A binder to this site on SepF, a cell division protein from Gloeothece, has to cover exposed hydrophobic side chains while satisfying the charged and polar groups beside them. Here the binder is an antibody Fv. All structures and outcomes come from a structure prediction model, and real binding may differ.

Target: MRATQSELSVFYLSHLEEVTEVIDILRERQTVIVNLEQLNLAKTQRVIDWISGCTQAIDGQIIWLGERSFMFAPCTVKVIADESKRSYISPRVKVS

Starting antibody: VH: QVQLVQSGAEVKKPGASVKVSCKASGYTFTRYVMHWVRQAPGQGLEWMGETLLSLDLSTYNEKFKGKATMTRDTSTSTAYMELSSLRSEDTAVYYCTIRSYRDGDVLYWGQGTLVTVSS VL: DIVMTQTPLSLSVTPGQPASISCRSSQSLDDSVDSNNLEWYLQKPGQSPKLLIYKVSNLESGVPDRFSGSGSGTDFTLKISRVEAEDVGVYYCFQSFNSINTFGQGTKLEIK

Structure prediction before any mutation:
């Protein structure tokens, strides 16, 4: 019997090669939070673009949590956020 | 072509503050990472920090935390670097430079801003 | 912070002779996904610095092919096969491996 366990993975990335593990979790339709503070800002933007592309491919949601932290969630997850602060998230924020 | 034009030379007394501007023209301002680099007279290049212009996120060299503040205004395509509590050791040329976060993009440097701190 | 150590700090070279500048990092700059962690810059007298080499060994557009870069791990080298008068200035290596970037101390090249 498959358990309907909710899982949330949190990554503190220090190398770009770790991004493939994040993508694998997203492909399994699980939510991830990624912290990028250990990367320089050029690599930070590259990682955001990379994971965002994968997230869009599965019709998922991209939420900037502030600072160096980002949440990537599948479309089956209902994301509830303070409406006054949703402008931090690009127009790609999906709430379903 | 992207051009970076910095504000003019400044002469300041110890304890004052200075705000150097770096205006970008040409291409899209928010597609770059802005770096600030200083060079004291007769000395080498020293990396001060960077700003991801799209998200207004900055990382500072530890030496300049609490000393430098890097900001930007996307509506005027201008980045700023402010130094507080100036000392004579802060006399230097301050450069802004942009870097693409995508491979193959061109790198540009500002002309430099001389800040002189003297009593 | 990753310390970048250049040697020598000063060179005096007869025109037409080769030159070699070493840059050593305090930790490996290797990255299996992104090799754009080591650059070389030239600052000619009275000018802003200019990029010569990116990704360890790639020449920037407009840079003469007498310049070359090599290395991996902690050891990197800039070579000039035949030094010319226009090569005078200060050469810097630069690392962008992690969140804090650093320059080497610089190597001043002069014509003998």
């Amino acid at each position: 019997m498959r358990a309907t366990q909710s899982e949330l993975s949190v990554f503190y990335l220090s190398h770009l090669e770790e991004v493939t593990e994040v993508i694998d979790i997203l492909r399994e339709r699980q939510t991830v939070i990624v912290n990028l503070e250990q990367l320089n800002l050029a690599k930070t933007q590259r990682v955001i673009d990379w994971i965002s592309g994968c997230t869009q491919a599965i019709d998922g949601q991209i939420i900037w949590l502030g600072e160096r932290s980002f949440m990537f969630a599948p479309c089956t997850v209902k994301v509830i956020a303070d409406e006054s602060k949703r402008s931090y998230i690009s127009p790609r924020v999906k709430v379903s | 072509q992207v051009q970076l034009v910095q504000s003019g030379a400044e002469v300041k007394k110890p304890g004052a503050s200075v705000k150097v501007s770096c205006k970008a023209s040409g291409y899209t301002f928010t597609r770059y990472v802005m770096h600030w680099v200083r060079q004291a007279p007769g000395q080498g290049l020293e990396w001060m920090g960077e700003t991801l212009l799209s998200l207004d996120l900055s990382t500072y060299n530890e030496k300049f935390k609490g000393k430098a503040t890097m900001t930007r205004d996307t509506s005027t395509s201008t980045a700023y670097m402010e130094l507080s509590s100036l000392r004579s050791e802060d006399t230097a040329v301050y450069y802004c430079t942009i870097r693409s976060y995508r491979d193959g993009d061109v790198l540009y440097w500002g002309q430099g801003t001389l800040v002189t701190v003297s009593s | 912070d990753i310390v970048m150590t250049q040697t020598p700090l000063s060179l005096s070279v007869t025109p037409g002779q080769p030159a070699s500048i070493s840059c050593r990092s305090s930790q490996s700059l290797d990255d299996s996904v992104d090799s754009n962690n080591l650059e070389w810059y030239l600052q000619k007298p009275g000018q802003s610095p200019k990029l010569l080499i990116y990704k360890v060994s790639n020449l920037e557009s407009g840079v003469p092919d007498r310049f070359s870069g090599s290395g991996s791990g902690t050891d990197f080298t800039l070579k000039i096969s035949r030094v010319e008068a226009e090569d005078v200035g200060v050469y810097y290596c630069f690392q962008s491996f992690n969140s804090i970037n650093t320059f080497g101390q610089g190597t001043k090249l002069e014509i003998k």

The prefixes H: and L: mark the antibody's heavy and light chains, and unprefixed residues belong to the target. Numbering is sequential along each chain.

Initially, the second heavy-chain loop lies against Leu41, Trp64 and Phe70 and hydrogen bonds to Gln45 and Arg68. The first light-chain loop meets Leu16, Glu17, Lys43 and Arg46, while the third uses its backbone to hold Gln38 and Asn40. This design is the running best until a variant improves on it, and only improving variants pass on their mutations.

The first variant changes H:leucine 55 to arginine, L:serine 32 to proline and L:phenylalanine 97 to tyrosine. The leucine rests on Trp64 and Phe70, the serine hydrogen bonds to Glu17, and the phenylalanine ring meets His15. Predicted affinity falls. H:Arg55 reaches Ile48 and Phe70, but both it and H:Leu57 lose Trp64. That loss may outweigh a new hydrogen bond from L:Tyr97 to His15.

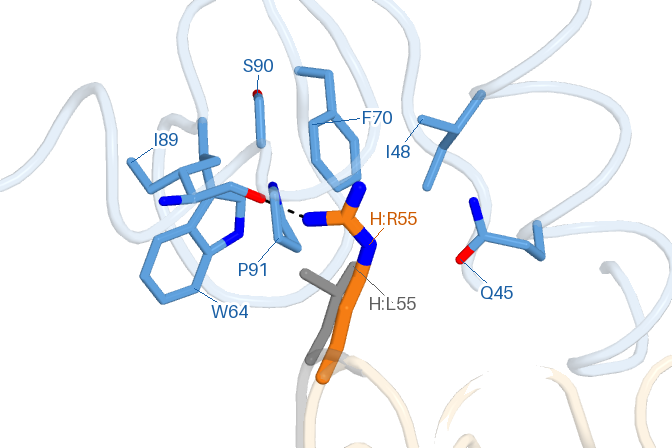
H:leucine 55 to arginine near Ile48, Trp64 and Phe70, with the old side chain gray, the new one orange and target residues blue. Here and below, any dashes link polar atoms that lie close in one sampled model; the text goes by what most predictions agree on, which may be fewer bonds.

Next come L:aspartate 34 to asparagine and L:serine 99 to aspartate. The original aspartate touches Leu16 and forms a salt bridge with Arg46, while the serine pairs backbones with Gln38. The modelled interaction gets much weaker. These contacts vanish, and the antibody shifts, losing heavy-chain hydrogen bonds to Leu41 and Arg68. Either change of charge could be responsible.

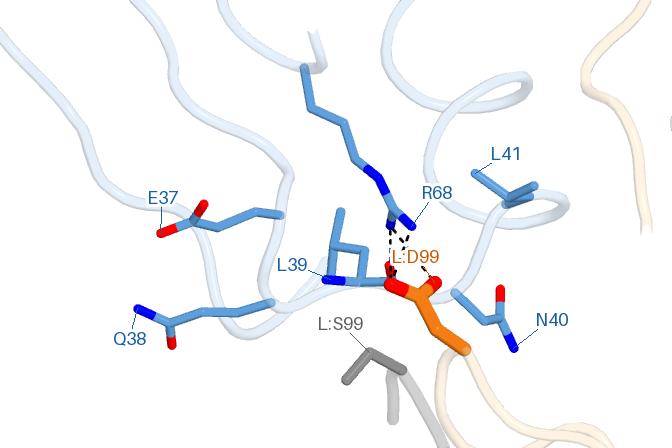
L:serine 99 to aspartate beside Gln38, Leu39 and Asn40.

H:leucine 52 to tryptophan and H:threonine 59 to phenylalanine replace a residue lying against Leu41 and Gln45 and one bonded to Arg68. This is a far poorer predicted binder. The model cannot place it reliably, so crowding by the larger rings is only a guess.

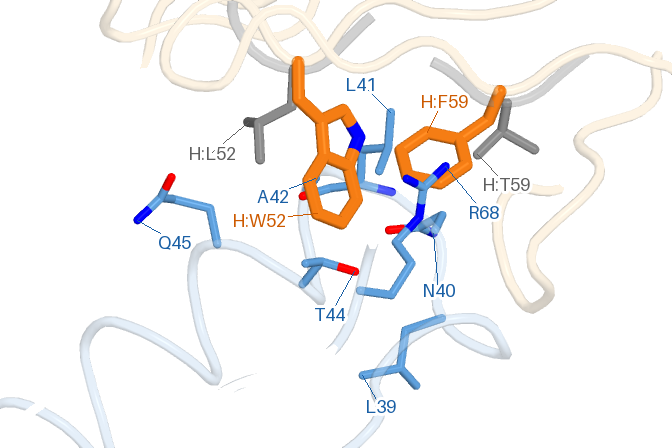
H:leucine 52 to tryptophan and H:threonine 59 to phenylalanine, laid onto the earlier pose near Leu41, Gln45 and Arg68.

Another variant pairs H:leucine 55 to asparagine with H:threonine 59 to tyrosine, altering the contact with Trp64 and Phe70 and the partner of Arg68. Predicted affinity drops. H:Tyr59 keeps the Arg68 bond and adds one to the Glu37 backbone, but H:Asn55 leaves both aromatic rings, and its neighbors lose Trp64 and Gln45. The extra bond probably cannot repay the lost packing.

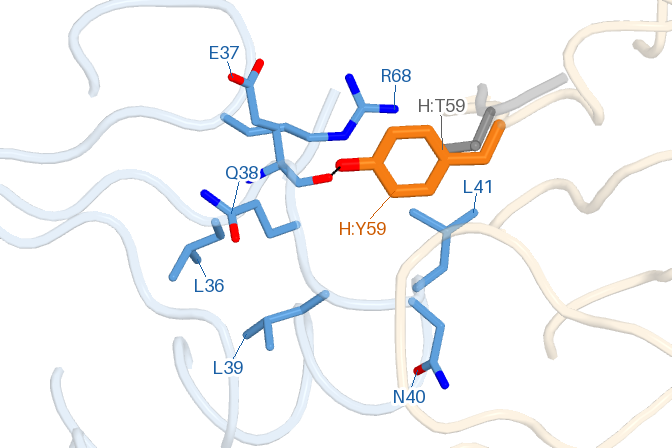
H:threonine 59 to tyrosine among Glu37, Leu41 and Arg68.

H:leucine 55 to tyrosine, again facing Trp64 and Phe70, comes with L:aspartate 34 to tryptophan at the Arg46 salt bridge. The modelled interaction weakens. H:Tyr55 keeps Phe70 but trades Trp64 for Pro91, and L:Trp34 lies against Leu16 and Arg46 without pairing charges. Extra bulk seems a poor substitute for the original fit.

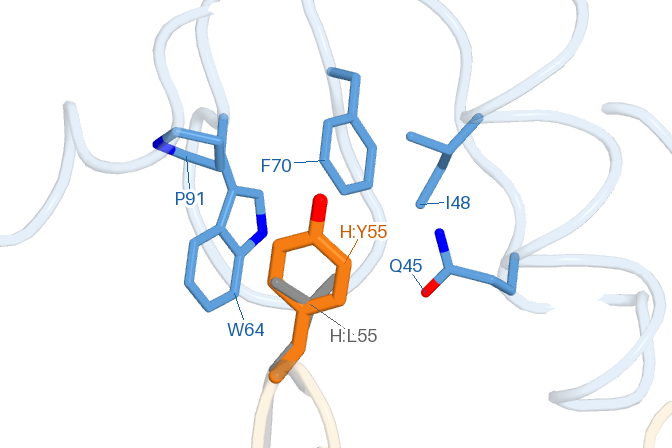
H:leucine 55 to tyrosine near Trp64, Phe70 and Pro91.

H:valine 33 to isoleucine and L:valine 33 to aspartate follow. The heavy-chain valine touches Leu41 and Ala42, the light-chain one Leu16 and Glu17. The result is a poorer predicted binder. H:Ile33 keeps its partners and L:Asp33 gains a salt bridge to Lys43, but the pose moves and hydrogen bonds to Leu41, Arg68 and Glu17 disappear. The rearrangement may cost more than the bridge supplies.

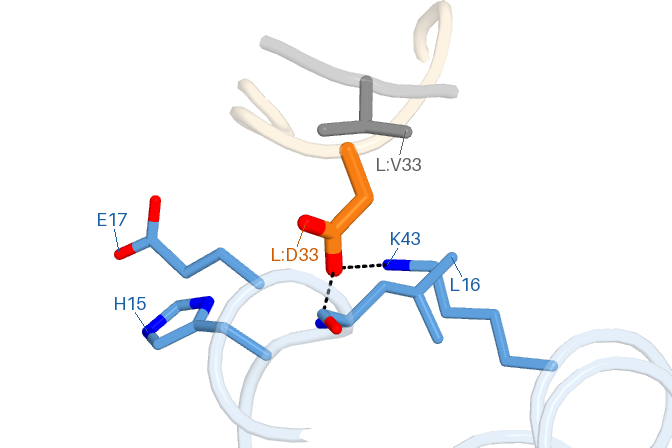
L:valine 33 to aspartate near Leu16, Glu17 and Lys43, with the old binder laid onto the new pose.

The next variant combines H:leucine 57 to asparagine, H:tyrosine 101 to threonine and L:valine 33 to isoleucine. The leucine contacts Trp64, Glu67 and Arg68, the tyrosine Ala42 and Gln45, and the valine Leu16 and Glu17. Predicted affinity declines. H:Asn57 retains only Arg68, now hydrogen bonded, and H:Thr101 only Gln45, while L:Ile33 keeps both partners. Reduced heavy-chain packing is the likely cause.

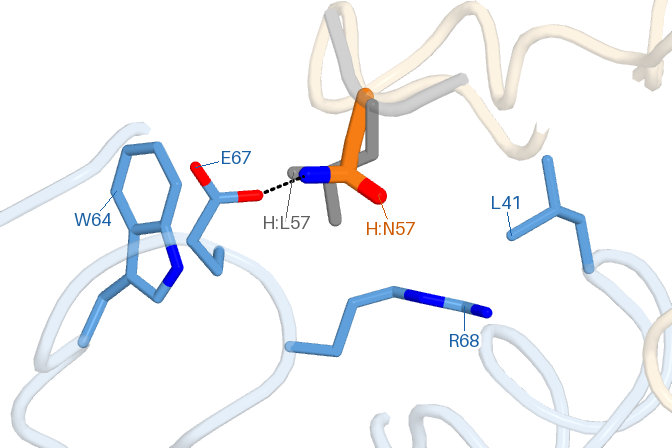
H:leucine 57 to asparagine beside Trp64, Glu67 and Arg68.

H:serine 58 to valine and L:serine 99 to alanine alter residues whose backbones bond to Arg68 and Gln38, respectively. Predicted affinity rises, and this becomes the running best. The contacts are unchanged and do not explain the gain, although they illustrate how a backbone bond can survive a side-chain swap.

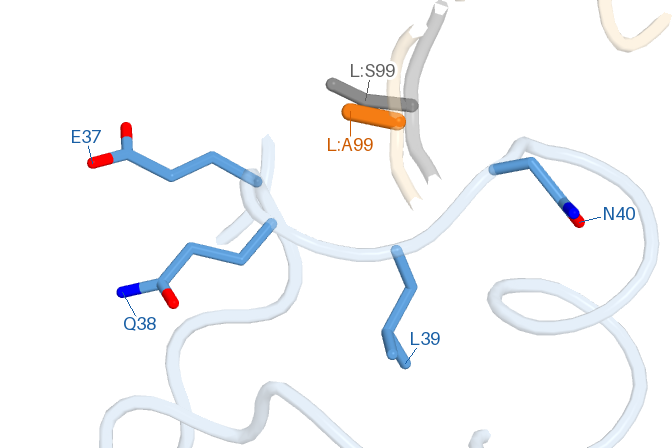
L:serine 99 to alanine beside Gln38 and Asn40.

On this background come H:leucine 57 to methionine, H:tyrosine 101 to aspartate and L:asparagine 98 to aspartate. The leucine still meets Trp64, Glu67 and Arg68, the tyrosine covers Ala42 and Gln45, and the asparagine pairs backbones with Asn40. Predicted affinity is about level, so the running best stays. H:Met57 gains Leu41 and Phe70, while neither aspartate holds a firm contact. Gains and losses may cancel.

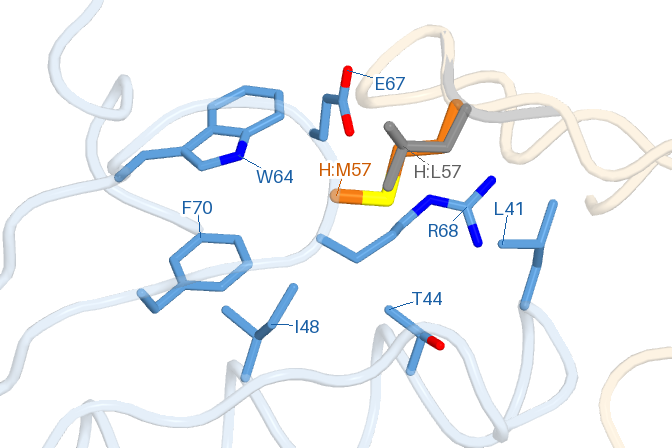
H:leucine 57 to methionine among Leu41, Trp64, Arg68 and Phe70.

H:leucine 57 to phenylalanine revisits the spot by Trp64, Glu67 and Arg68, together with H:serine 100 to histidine, at a position without stable contact. The modelled interaction gets stronger, and both mutations carry forward. H:Phe57 settles against Leu41, Thr44, Arg68 and Phe70, although it and H:Leu55 lose Trp64. Since H:His100 stays unengaged, the ring's broader packing is the likelier cause, and Trp64 contact appears dispensable when other packing compensates.

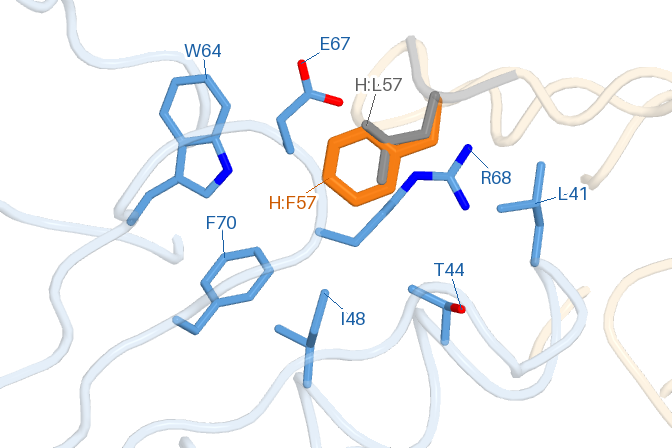
H:leucine 57 to phenylalanine among Leu41, Thr44, Arg68 and Phe70.

H:leucine 52 to phenylalanine enlarges the residue on Leu41 and Gln45, and H:phenylalanine 57 to tryptophan enlarges the ring just placed. Predicted affinity falls sharply. Both keep their partners and H:Trp57 adds Ile48, but H:Ser54 loses its bond to Gln45. The loop may be overfilled, consistent with the earlier variant bearing H:Trp52.

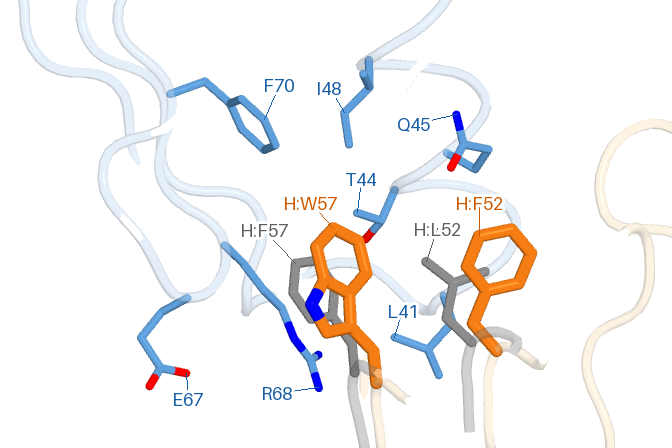
H:phenylalanine 57 to tryptophan and H:leucine 52 to phenylalanine near Leu41, Gln45, Ile48 and Phe70.

H:arginine 99 to glutamine and L:valine 56 to isoleucine change residues with no lasting hold on the target. The modelled interaction is essentially unchanged, and neither is kept. H:Gln99 only grazes Ala42 and L:Ile56 remains unengaged, which probably explains the indifference.

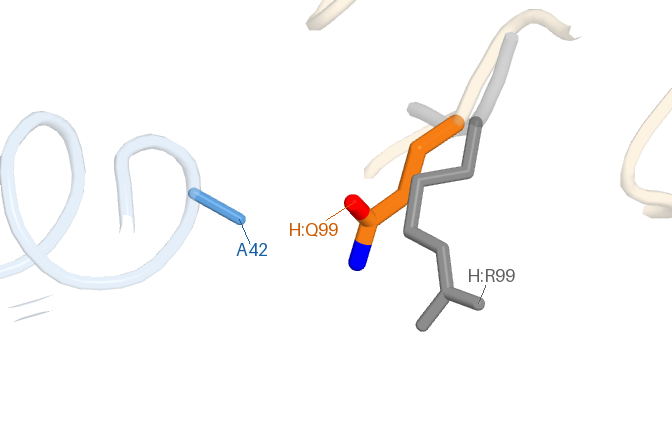
H:arginine 99 to glutamine near Ala42.

Next are H:phenylalanine 57 to methionine, H:tyrosine 101 to phenylalanine and L:aspartate 31 to asparagine. The original ring spans the Leu41 and Phe70 patch, the tyrosine touches Ala42 and Gln45, and the aspartate sits near the like-charged Glu17. This variant is a poorer predicted binder. H:Met57 adds Trp64, H:Phe101 keeps its partners and L:Asn31 bonds to Glu17, so the contacts leave the decline unexplained.

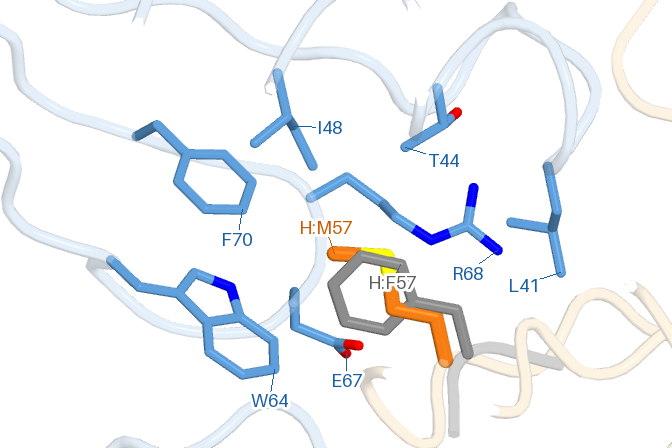
H:phenylalanine 57 to methionine near Leu41, Trp64 and Phe70.

Another variant makes H:leucine 55 to glutamate, H:tyrosine 101 to histidine and L:valine 33 to threonine. The leucine now only brushes Gln45 and Ile48, the tyrosine rests on Ala42 and Gln45, and the valine meets Leu16, Glu17 and Trp50. The modelled interaction gets weaker. H:Glu55 makes only glancing contacts, H:His101 disengages and L:Thr33 loses Trp50, suggesting that these more polar residues cover the surface less well.

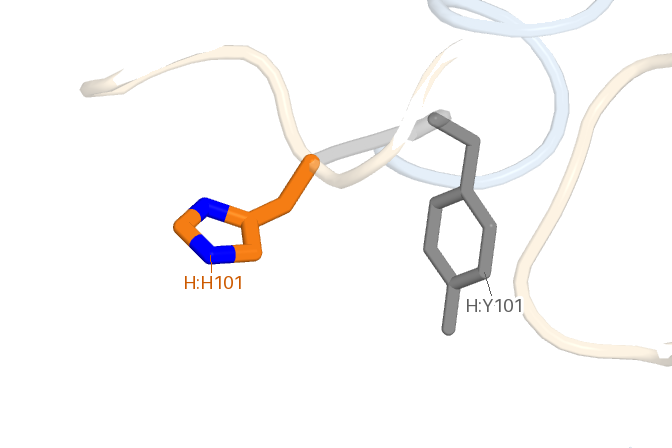
H:tyrosine 101 to histidine, with the old binder laid onto the new pose and no target residue close enough to draw.

H:glycine 104 to alanine now accompanies L:serine 32 to proline and L:phenylalanine 97 to tyrosine. The glycine has no stable contact, the serine skims Glu17, and the phenylalanine touches His15 while its backbone bonds to Lys43. Predicted affinity rises, giving a new running best. L:Pro32 rests on Glu17, L:Tyr97 keeps both contacts and H:Tyr101 gains Arg46. H:Ala104 remains unengaged, but it and the proline may stiffen their loops. The same light-chain pair appears in the first variant, which points to H:Arg55 as the liability there, though the backgrounds differ.

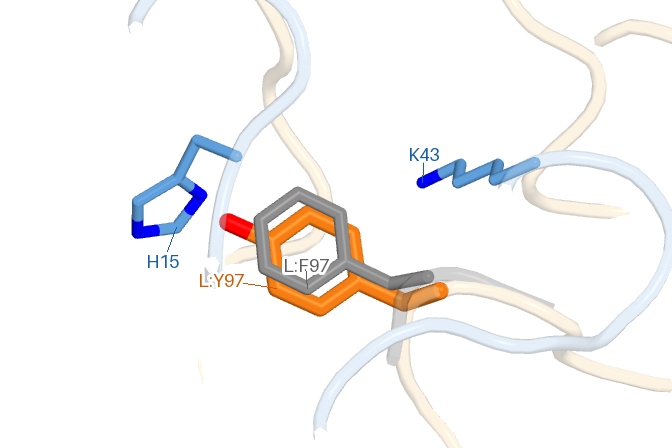
L:phenylalanine 97 to tyrosine beside His15 and Lys43.

H:leucine 52 to methionine and L:alanine 99 to glutamine replace the residue against Leu41 and Gln45 and the backbone partner of Gln38. The modelled interaction weakens. H:Met52 adds Thr44, but L:Gln99 loses the backbone bond, as L:Asp99 does earlier. A larger side chain may disturb that pairing.

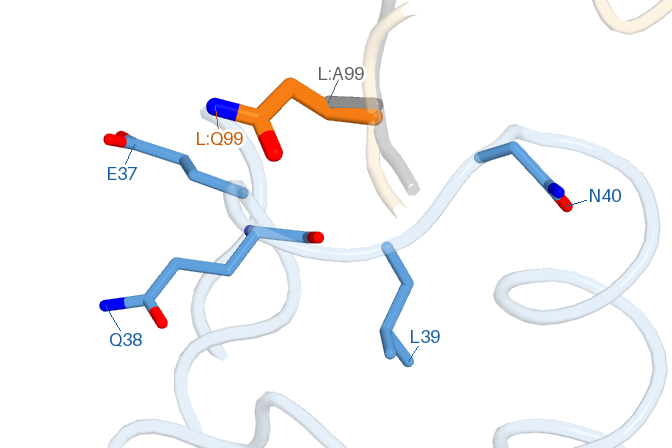
L:alanine 99 to glutamine beside Gln38 and Asn40.

The overall best carries H:Phe57, H:Val58, H:His100, H:Ala104, L:Pro32, L:Tyr97 and L:Ala99. It is a far better predicted binder than the start, with a confidently modelled interface.

Final antibody: VH: QVQLVQSGAEVKKPGASVKVSCKASGYTFTRYVMHWVRQAPGQGLEWMGETLLSLDFVTYNEKFKGKATMTRDTSTSTAYMELSSLRSEDTAVYYCTIRHYRDADVLYWGQGTLVTVSS VL: DIVMTQTPLSLSVTPGQPASISCRSSQSLDDPVDSNNLEWYLQKPGQSPKLLIYKVSNLESGVPDRFSGSGSGTDFTLKISRVEAEDVGVYYCFQSYNAINTFGQGTKLEIK

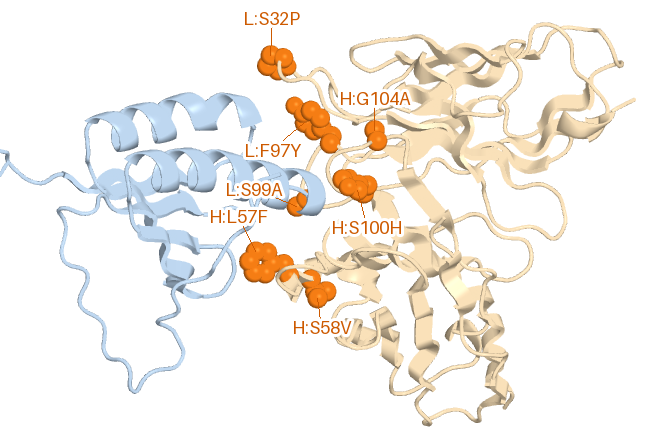
The final complex, with the target pale blue, the binder pale orange and mutated side chains as orange spheres.

The predictions favor close hydrophobic packing that preserves the surrounding hydrogen bonds, though no mutation is tested alone. Phenylalanine suits H:57, which in the final model spans Leu41, Thr44, Trp64, Arg68 and Phe70. Leucine is favored at H:52 and H:55, valine at H:33 and L:33, and tyrosine at H:101, where it covers Ala42, Gln45 and Arg46 and bonds to Asp49 and Ser96. In the light chain, the preferred combination has proline against Glu17, tyrosine against His15 and a small L:99 pairing backbones with Gln38.

The predictions also favor keeping the polar links from H:Glu50 to Leu41, H:Ser54 to Gln45, H:Val58 and H:Thr59 to Arg68, and L:Asp31 and L:Asn37 to Lys43. They argue against aromatic bulk at H:52, larger residues at L:99, replacing L:Asp34, and trading hydrophobic coverage for a new polar contact.